The surface that this nanobody covered on its target, an S-protein homolog from Linum trigynum, was a set of strands and their neighbouring loops. The strands offered methionine, valine, alanine and phenylalanine among more polar residues, while the loops carried several acidic side chains. All structures and binding effects described here were computed, and none was measured.

Target sequence: MDIVATTIWMIVATIVTGPSSLVQKVEGAIMNPTRVTVINMLTAKSDLMIHCKSKNDDLGEHVQPYQQSFAWNFRPNFWQTTLFFCSFAWQGSGDSHSFDIYVQRRDQSRCVDCRWAITENGPCLYTWRSSDYDVCYPFKN

Starting nanobody: QVQLQESGGGLVQAGGSLRLSCAASGSISSFDFVGWYRQAPGKQREFVAISSSTTALYAGSVKGRFTISRDNAKNTVYLQMNSLEPEDTAVYYCNVLKDSENYWGQGTQVTVSA

The two are predicted to dock like this:
Amino acid sequence: MDIVATTIWMIVATIVTGPSSLVQKVEGAIMNPTRVTVINMLTAKSDLMIHCKSKNDDLGEHVQPYQQSFAWNFRPNFWQTTLFFCSFAWQGSGDSHSFDIYVQRRDQSRCVDCRWAITENGPCLYTWRSSDYDVCYPFKN
Amino acid sequence: QVQLQESGGGLVQAGGSLRLSCAASGSISSFDFVGWYRQAPGKQREFVAISSSTTALYAGSVKGRFTISRDNAKNTVYLQMNSLEPEDTAVYYCNVLKDSENYWGQGTQVTVSA
Repeated sequence: MDIVATTIWMIVATIVTGPSSLVQKVEGAIMNPTRVTVINMLTAKSDLMIHCKSKNDDLGEHVQPYQQSFAWNFRPNFWQTTLFFCSFAWQGSGDSHSFDIYVQRRDQSRCVDCRWAITENGPCLYTWRSSDYDVCYPFKN
Repeated sequence: QVQLQESGGGLVQAGGSLRLSCAASGSISSFDFVGWYRQAPGKQREFVAISSSTTALYAGSVKGRFTISRDNAKNTVYLQMNSLEPEDTAVYYCNVLKDSENYWGQGTQVTVSA
């Protein structure tokens, strides 16, 4: 292994004043494979009906028992416009709910393994800083 | 915009059956979820049934007696109600979720006499 050649390639690829080298490095890191996991954490322990889609992909309809999850992998696109949105329903809800579960501009800098716990009050994102699902949002509706 | 119109309600004796229909404007194959809710006088609206294209969930009080179904060709959602009890008396509402929006019908009255 040529340590000098390897170091030169990595250093040249990260030169901040060389926009093509920096852009390539930053774009490579931003475009890393991403996984989204959606976990049923309804406190009533009801089954969670889930339907997630993007513009180009329909991920299908799923029913997750309590504490079971649905997950998928993707690469966020070059233009930073990747969006997955999900619909949710469960026994006893007052209506059906929706949430944009992955929004590239919102999420690409905070997770490449994005774990969401779904509660009756909304989705909560896992953060490694707290080791808990503590970034919570209301449902879109 | 989705418009929903329920029909099929009426008066029935306990133990009888009714089938409710919900006609939708637009293709029901494009809906994420379709459902039925009910509201008795003086009570909050309560969940009855919800369906994806493949799976249905029911309130415990109606499970085994009620069946939600759809006919995509007719753009219609159904609720088959068997073994009706006086406690099933309510206005029944059709609901759909499409494009992150809930749509509701005007309701149809079901009255179950003892």

Residues are numbered sequentially along each chain, not by an antibody scheme. In the starting model, the binder's CDR1 laid Phe33 across the strands, its CDR2 gathered around target Glu61 and Met49, and its CDR3 reached target Ser96 and the C-terminus. This design was the first reference, meaning the best design so far, on which each trial was built and against which it was judged.

Trial 1 changed binder Ser53 to Ile in CDR2, where the serine hydrogen-bonded to target Glu61 through both backbone and side chain. The variant was predicted to bind far more weakly, and it could not be placed reliably on the target. Isoleucine has no hydroxyl, so the change probably cost a hydrogen bond while putting hydrocarbon beside a charge.

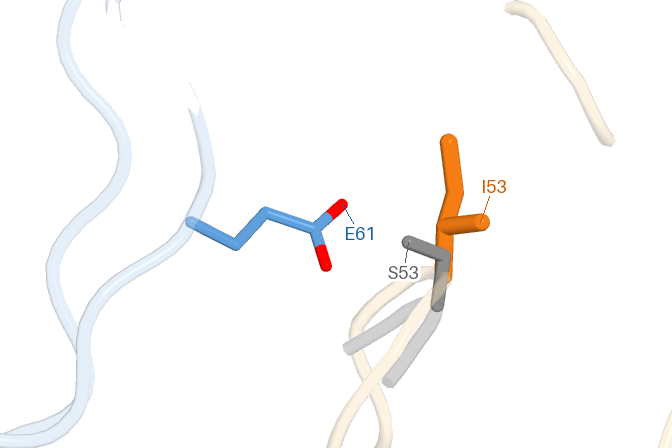
Binder Ser53 to Ile beside target Glu61, with the old side chain gray, the new one orange and the target residue blue. Each close-up shows one of several predicted models, with close polar atoms joined by dashes; some don't hold up in repeat predictions, and the text doesn't count them.

In trial 2, binder Thr55, which rested against target Met49 and Val63, became Ile. The modelled interaction got much weaker, leaving no trustworthy arrangement to inspect. Those nonpolar neighbours might seem to invite isoleucine, but this part of CDR2 may have needed threonine's smaller size or its hydroxyl.

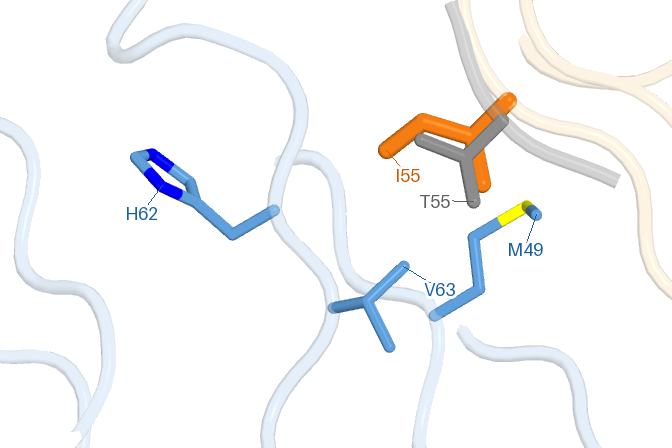
Binder Thr55 to Ile, with target Met49, His62 and Val63.

Further along CDR2, binder Leu57 lay against target Asp47 and Met49, and trial 3 changed it to Asn. Predicted affinity decreased sharply, and the binder's position became uncertain. A polar amide was presumably a poor substitute for leucine as a cover for the methionine.

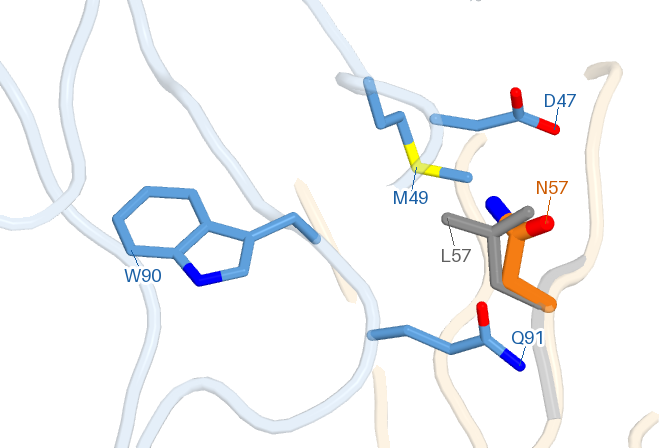
Binder Leu57 to Asn, overlaid on the reference pose, with target Asp47, Met49, Trp90 and Gln91.

Trial 4 changed binder Asp32 to Gln in CDR1. The aspartate hydrogen-bonded to target His51 and Ser87 and formed a salt bridge with target Lys53. This variant scored far below the reference and gave no dependable model of the complex. Either the lost charge or the longer side chain could have been responsible.

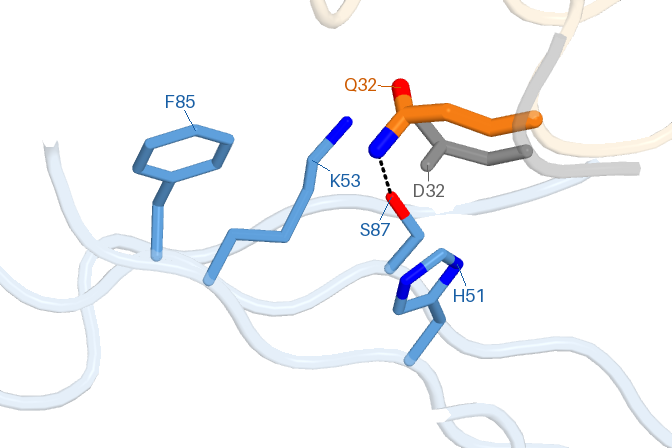
Binder Asp32 to Gln among target His51, Lys53, Phe85 and Ser87.

In CDR3, trial 5 changed binder Leu97 to Thr, replacing a side chain that touched target Ser87 and Ser96. The change was predicted to weaken binding greatly. No new contacts could be assigned with confidence, but threonine may have been too short and polar to fill leucine's place.

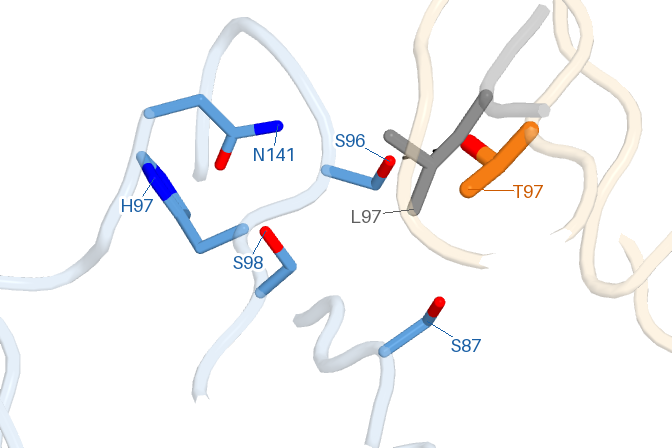
Binder Leu97 to Thr near target Ser87, Ser96, His97, Ser98 and Asn141.

Trial 6 changed binder Asp32 to Thr, again removing the partner of target His51, Lys53 and Ser87. The design was predicted to bind far more tightly and became the reference. Thr32 sat against target His51 without any of the aspartate's polar bonds, and binder Phe33 lost its contact with that histidine.

The contacts alone did not explain so large a gain. Possibly a compact, neutral residue avoided the cost of stripping water from a carboxylate, whereas glutamine was too long for the space. A salt bridge in a model is not necessarily worth keeping.

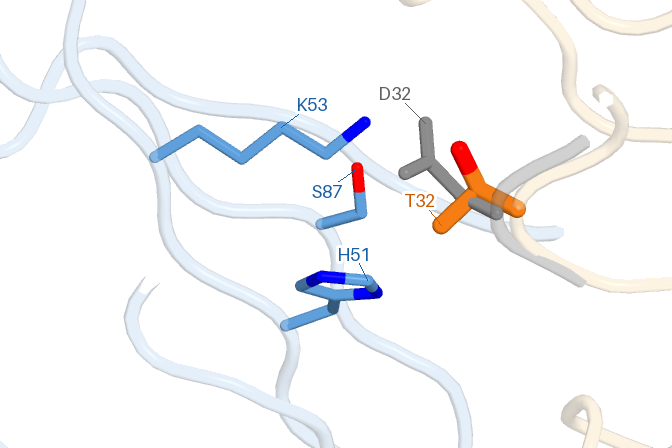
Binder Asp32 to Thr, with target His51, Lys53 and Ser87.

With Thr32 carried forward, trial 7 changed binder Asn95 to Val at the base of CDR3, where the asparagine only grazed target Ser96. Predicted affinity fell steeply, and no convincing binding geometry emerged. So faint a contact could hardly account for this, which suggested that the position helped shape the binder's own loop.

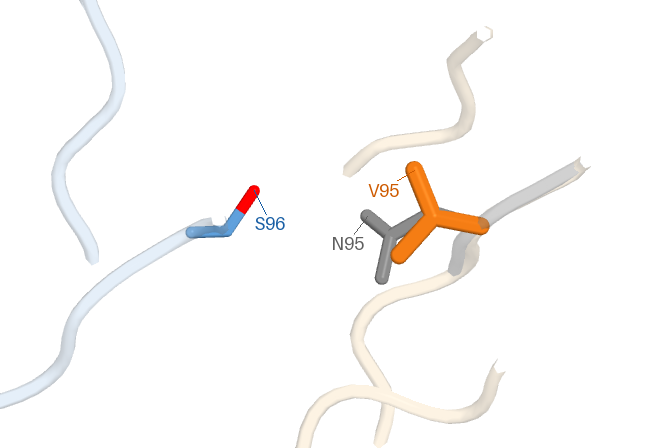
Binder Asn95 to Val, overlaid on the reference pose, beside target Ser96.

Trial 8 changed binder Ser53 to Arg, replacing the hydroxyl that bonded to target Glu61. The modelled interaction became far weaker, with no reliable placement of the binder. Although arginine can pair with glutamate, this result and the isoleucine one suggested that a small hydrogen-bond donor mattered more here than an opposite charge.

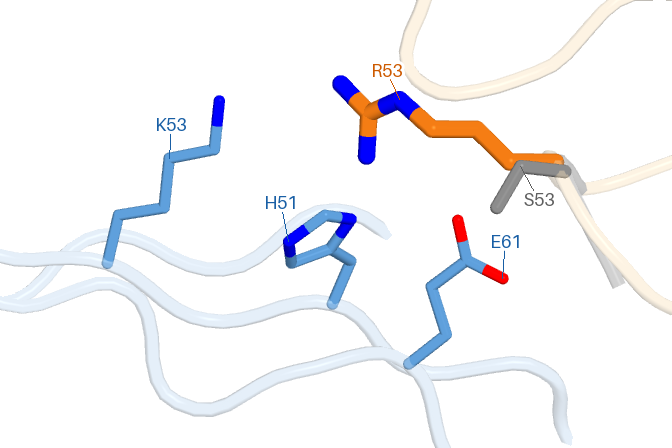
Binder Ser53 to Arg, superimposed on the reference pose, with target His51, Lys53 and Glu61.

Trial 9 combined two binder changes, Ala56 to Trp and Asn95 to Ser. The alanine, in CDR2, had no consistent contact with the target, and the asparagine brushed target Ser96. The pair scored far below the reference.

Trp56 just reached target Met49, while Ser95 made no lasting contact. Binder Phe33 regained target His51 and binder Phe47 formed a backbone hydrogen bond with target Ser93, but binder Ser52 slipped off Met49. Either change could have disturbed its loop, and their effects could not be separated.

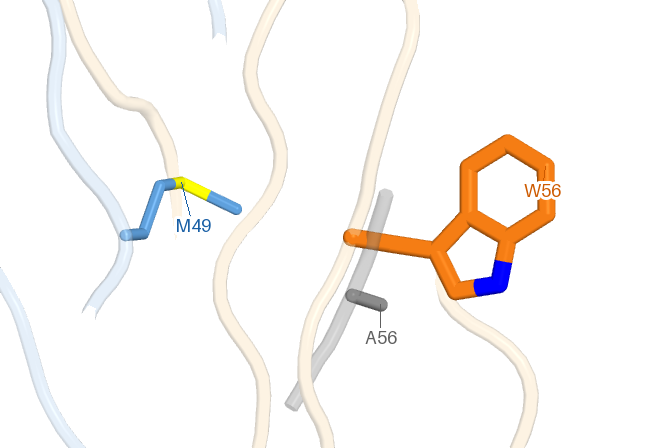
Binder Ala56 to Trp beside target Met49.

In trial 10, binder Thr54 became Tyr. Like its neighbour Ser53, this threonine held target Glu61 through backbone and side-chain hydrogen bonds. Much weaker binding was predicted. Tyr54 kept the backbone bond and leaned on the glutamate, but the side-chain bond was gone, probably because tyrosine carries its hydroxyl too far out.

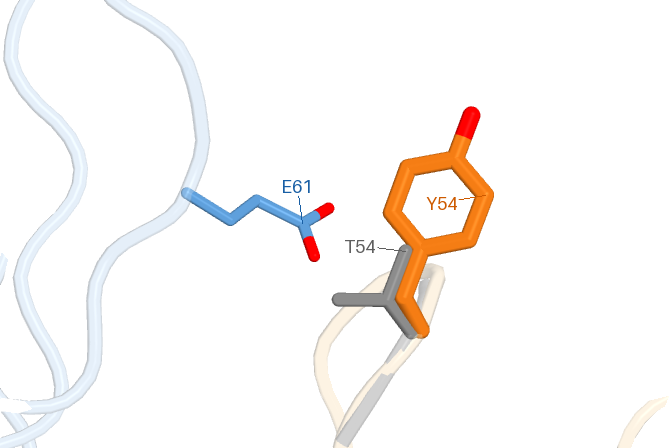
Binder Thr54 to Tyr beside target Glu61.

Trial 11 changed binder Leu97, which in this reference rested on target Ser96, to Gln. Predicted affinity dropped a long way, and the model of the complex was too uncertain to read. Glutamine has the reach that threonine lacked, so leucine's nonpolar character or particular shape seemed to matter beyond length.

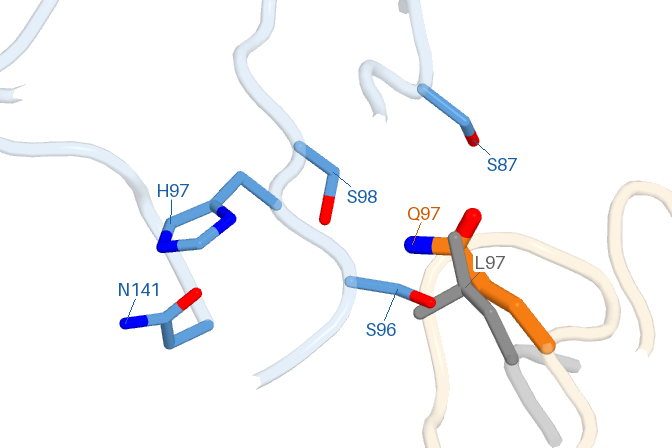
Binder Leu97 to Gln near target Ser87, Ser96, His97, Ser98 and Asn141.

Trial 12 paired Ile50 to Val in the binder's CDR2 with Asn95 to His in its CDR3. The isoleucine touched target Ala89, and the asparagine skimmed target Ser96. Together the changes were predicted to strengthen binding, and both entered the reference.

Val50 contacted target Met49 as well as Ala89, and His95 settled against Ser96. The smaller valine may have let the surfaces sit closer, and the histidine ring may have filled space that asparagine, valine and serine could not. Neither change was tried alone, so the credit belonged to the pair.

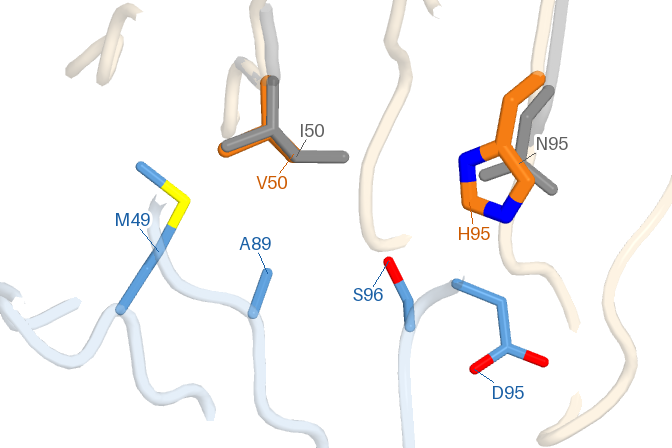
Binder Ile50 to Val and Asn95 to His, with target Met49, Ala89, Asp95 and Ser96.

Binder Ser52 lay against target Met49 and hydrogen-bonded to target Glu61, and trial 13 changed it to Tyr. The variant scored far below the new reference and had no well-defined position on the target. An aromatic ring probably could not fit where the serine had been tucked.

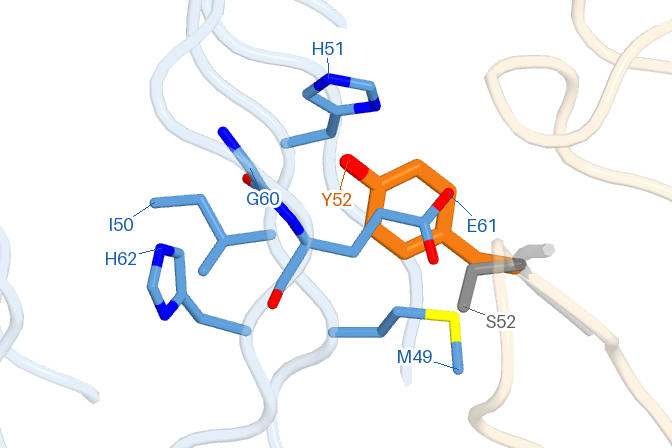
Binder Ser52 to Tyr, overlaid on the reference pose, with target residues including Met49, His51 and Glu61.

Trial 14 changed binder Thr54 to Val, swapping the hydroxyl that bonded to target Glu61 for a methyl group. The modelled interaction got weaker. Val54 touched the glutamate and retained only the backbone bond, while binder Thr55 lost contact with target Met49 and Val63. Because valine nearly matches threonine in shape, this pointed to the hydroxyl itself, and tyrosine's bulk may have explained its larger penalty.

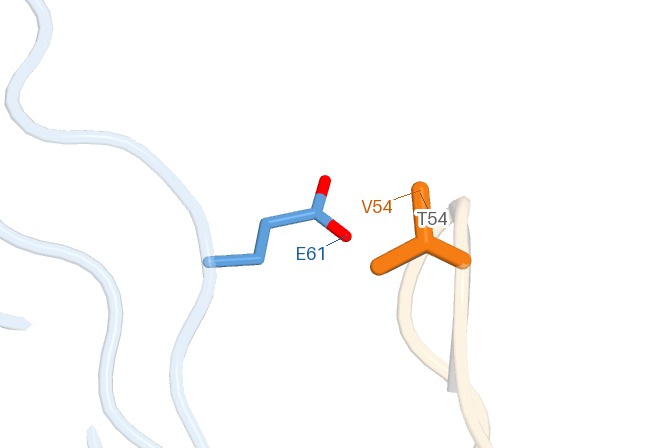
Binder Thr54 to Val beside target Glu61.

In trial 15, binder Ser100, a CDR3 residue then hydrogen-bonded to target Ser98, became Arg. Predicted affinity increased, making this design the reference. Arg100 stretched along target Phe85 and Ser98 and formed a salt bridge with the target's Asp100. These gains apparently outweighed the nearby positive charge of target Lys140. Elsewhere, binder Thr32 recovered a lapsed contact with target His51, and binder Phe47 lost one with target Trp90.

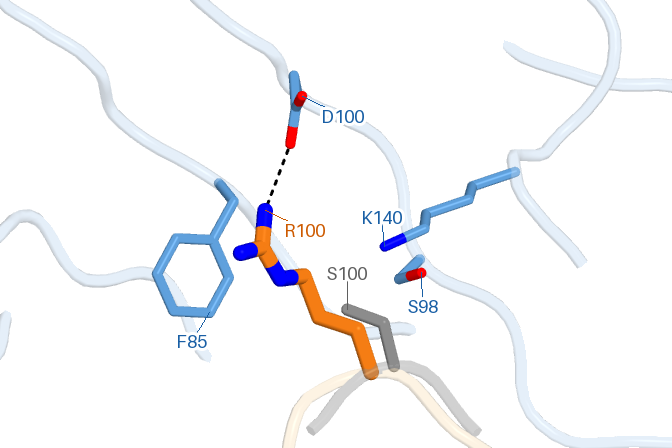
Binder Ser100 to Arg among target Phe85, Ser98, Asp100 and Lys140.

Trial 16 changed binder Leu57 to Ile and binder Leu97 to Ile. The former touched target Asp47, Met49 and Gln91, and the latter target Ser96. The variant was predicted to bind much more weakly, and its contacts could not be established. Isoleucine is as large and as nonpolar as leucine but branches nearer the backbone, so shape probably mattered at one or both sites.

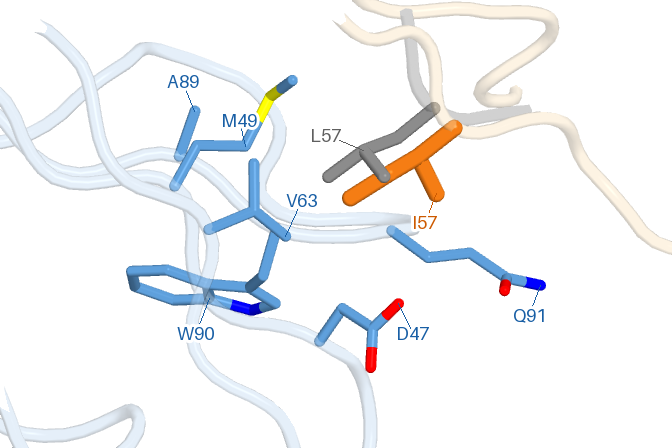
Binder Leu57 to Ile, with target residues including Asp47, Met49 and Gln91.

The best design overall came from trial 15 and scored far above the starting nanobody. It carried Asp32 to Thr, Ile50 to Val, Asn95 to His and Ser100 to Arg, and its interface was predicted with confidence.

Final nanobody: QVQLQESGGGLVQAGGSLRLSCAASGSISSFTFVGWYRQAPGKQREFVAVSSSTTALYAGSVKGRFTISRDNAKNTVYLQMNSLEPEDTAVYYCHVLKDRENYWGQGTQVTVSA

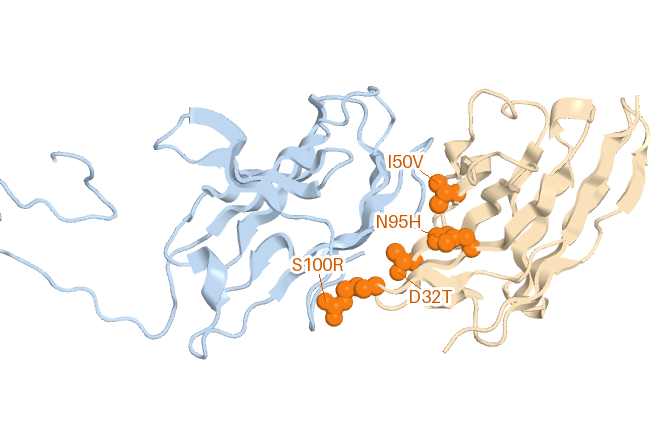
The whole final complex, with the target pale blue, the binder pale orange and the side chains that differ from the start as orange spheres.

Against this target, the predictions favored small hydroxyl-bearing residues at binder positions 52 to 54, all hydrogen-bonding to target Glu61. Beside them, binder Phe33, Val50 and Leu57 covered the patch around target Met49, and binder Thr55 met target Val63. They also favored a compact, neutral threonine at binder position 32 against target His51, leucine at 97 against target Ser96, and arginine at 100 reaching target Phe85 and Asp100. Binder Val50 and His95 were supported only as a pair, and His95 was not among the final model's main contacts. Binder Phe33, Tyr37, Phe47 and Asn102 took part in the interface but were never varied.

The changes to avoid, by the same predictions, were added bulk or lost hydroxyls at binder positions 52 to 55, glutamine at 32, valine at 95, polar replacements for Leu57 or Leu97, and turning both of those leucines into isoleucine.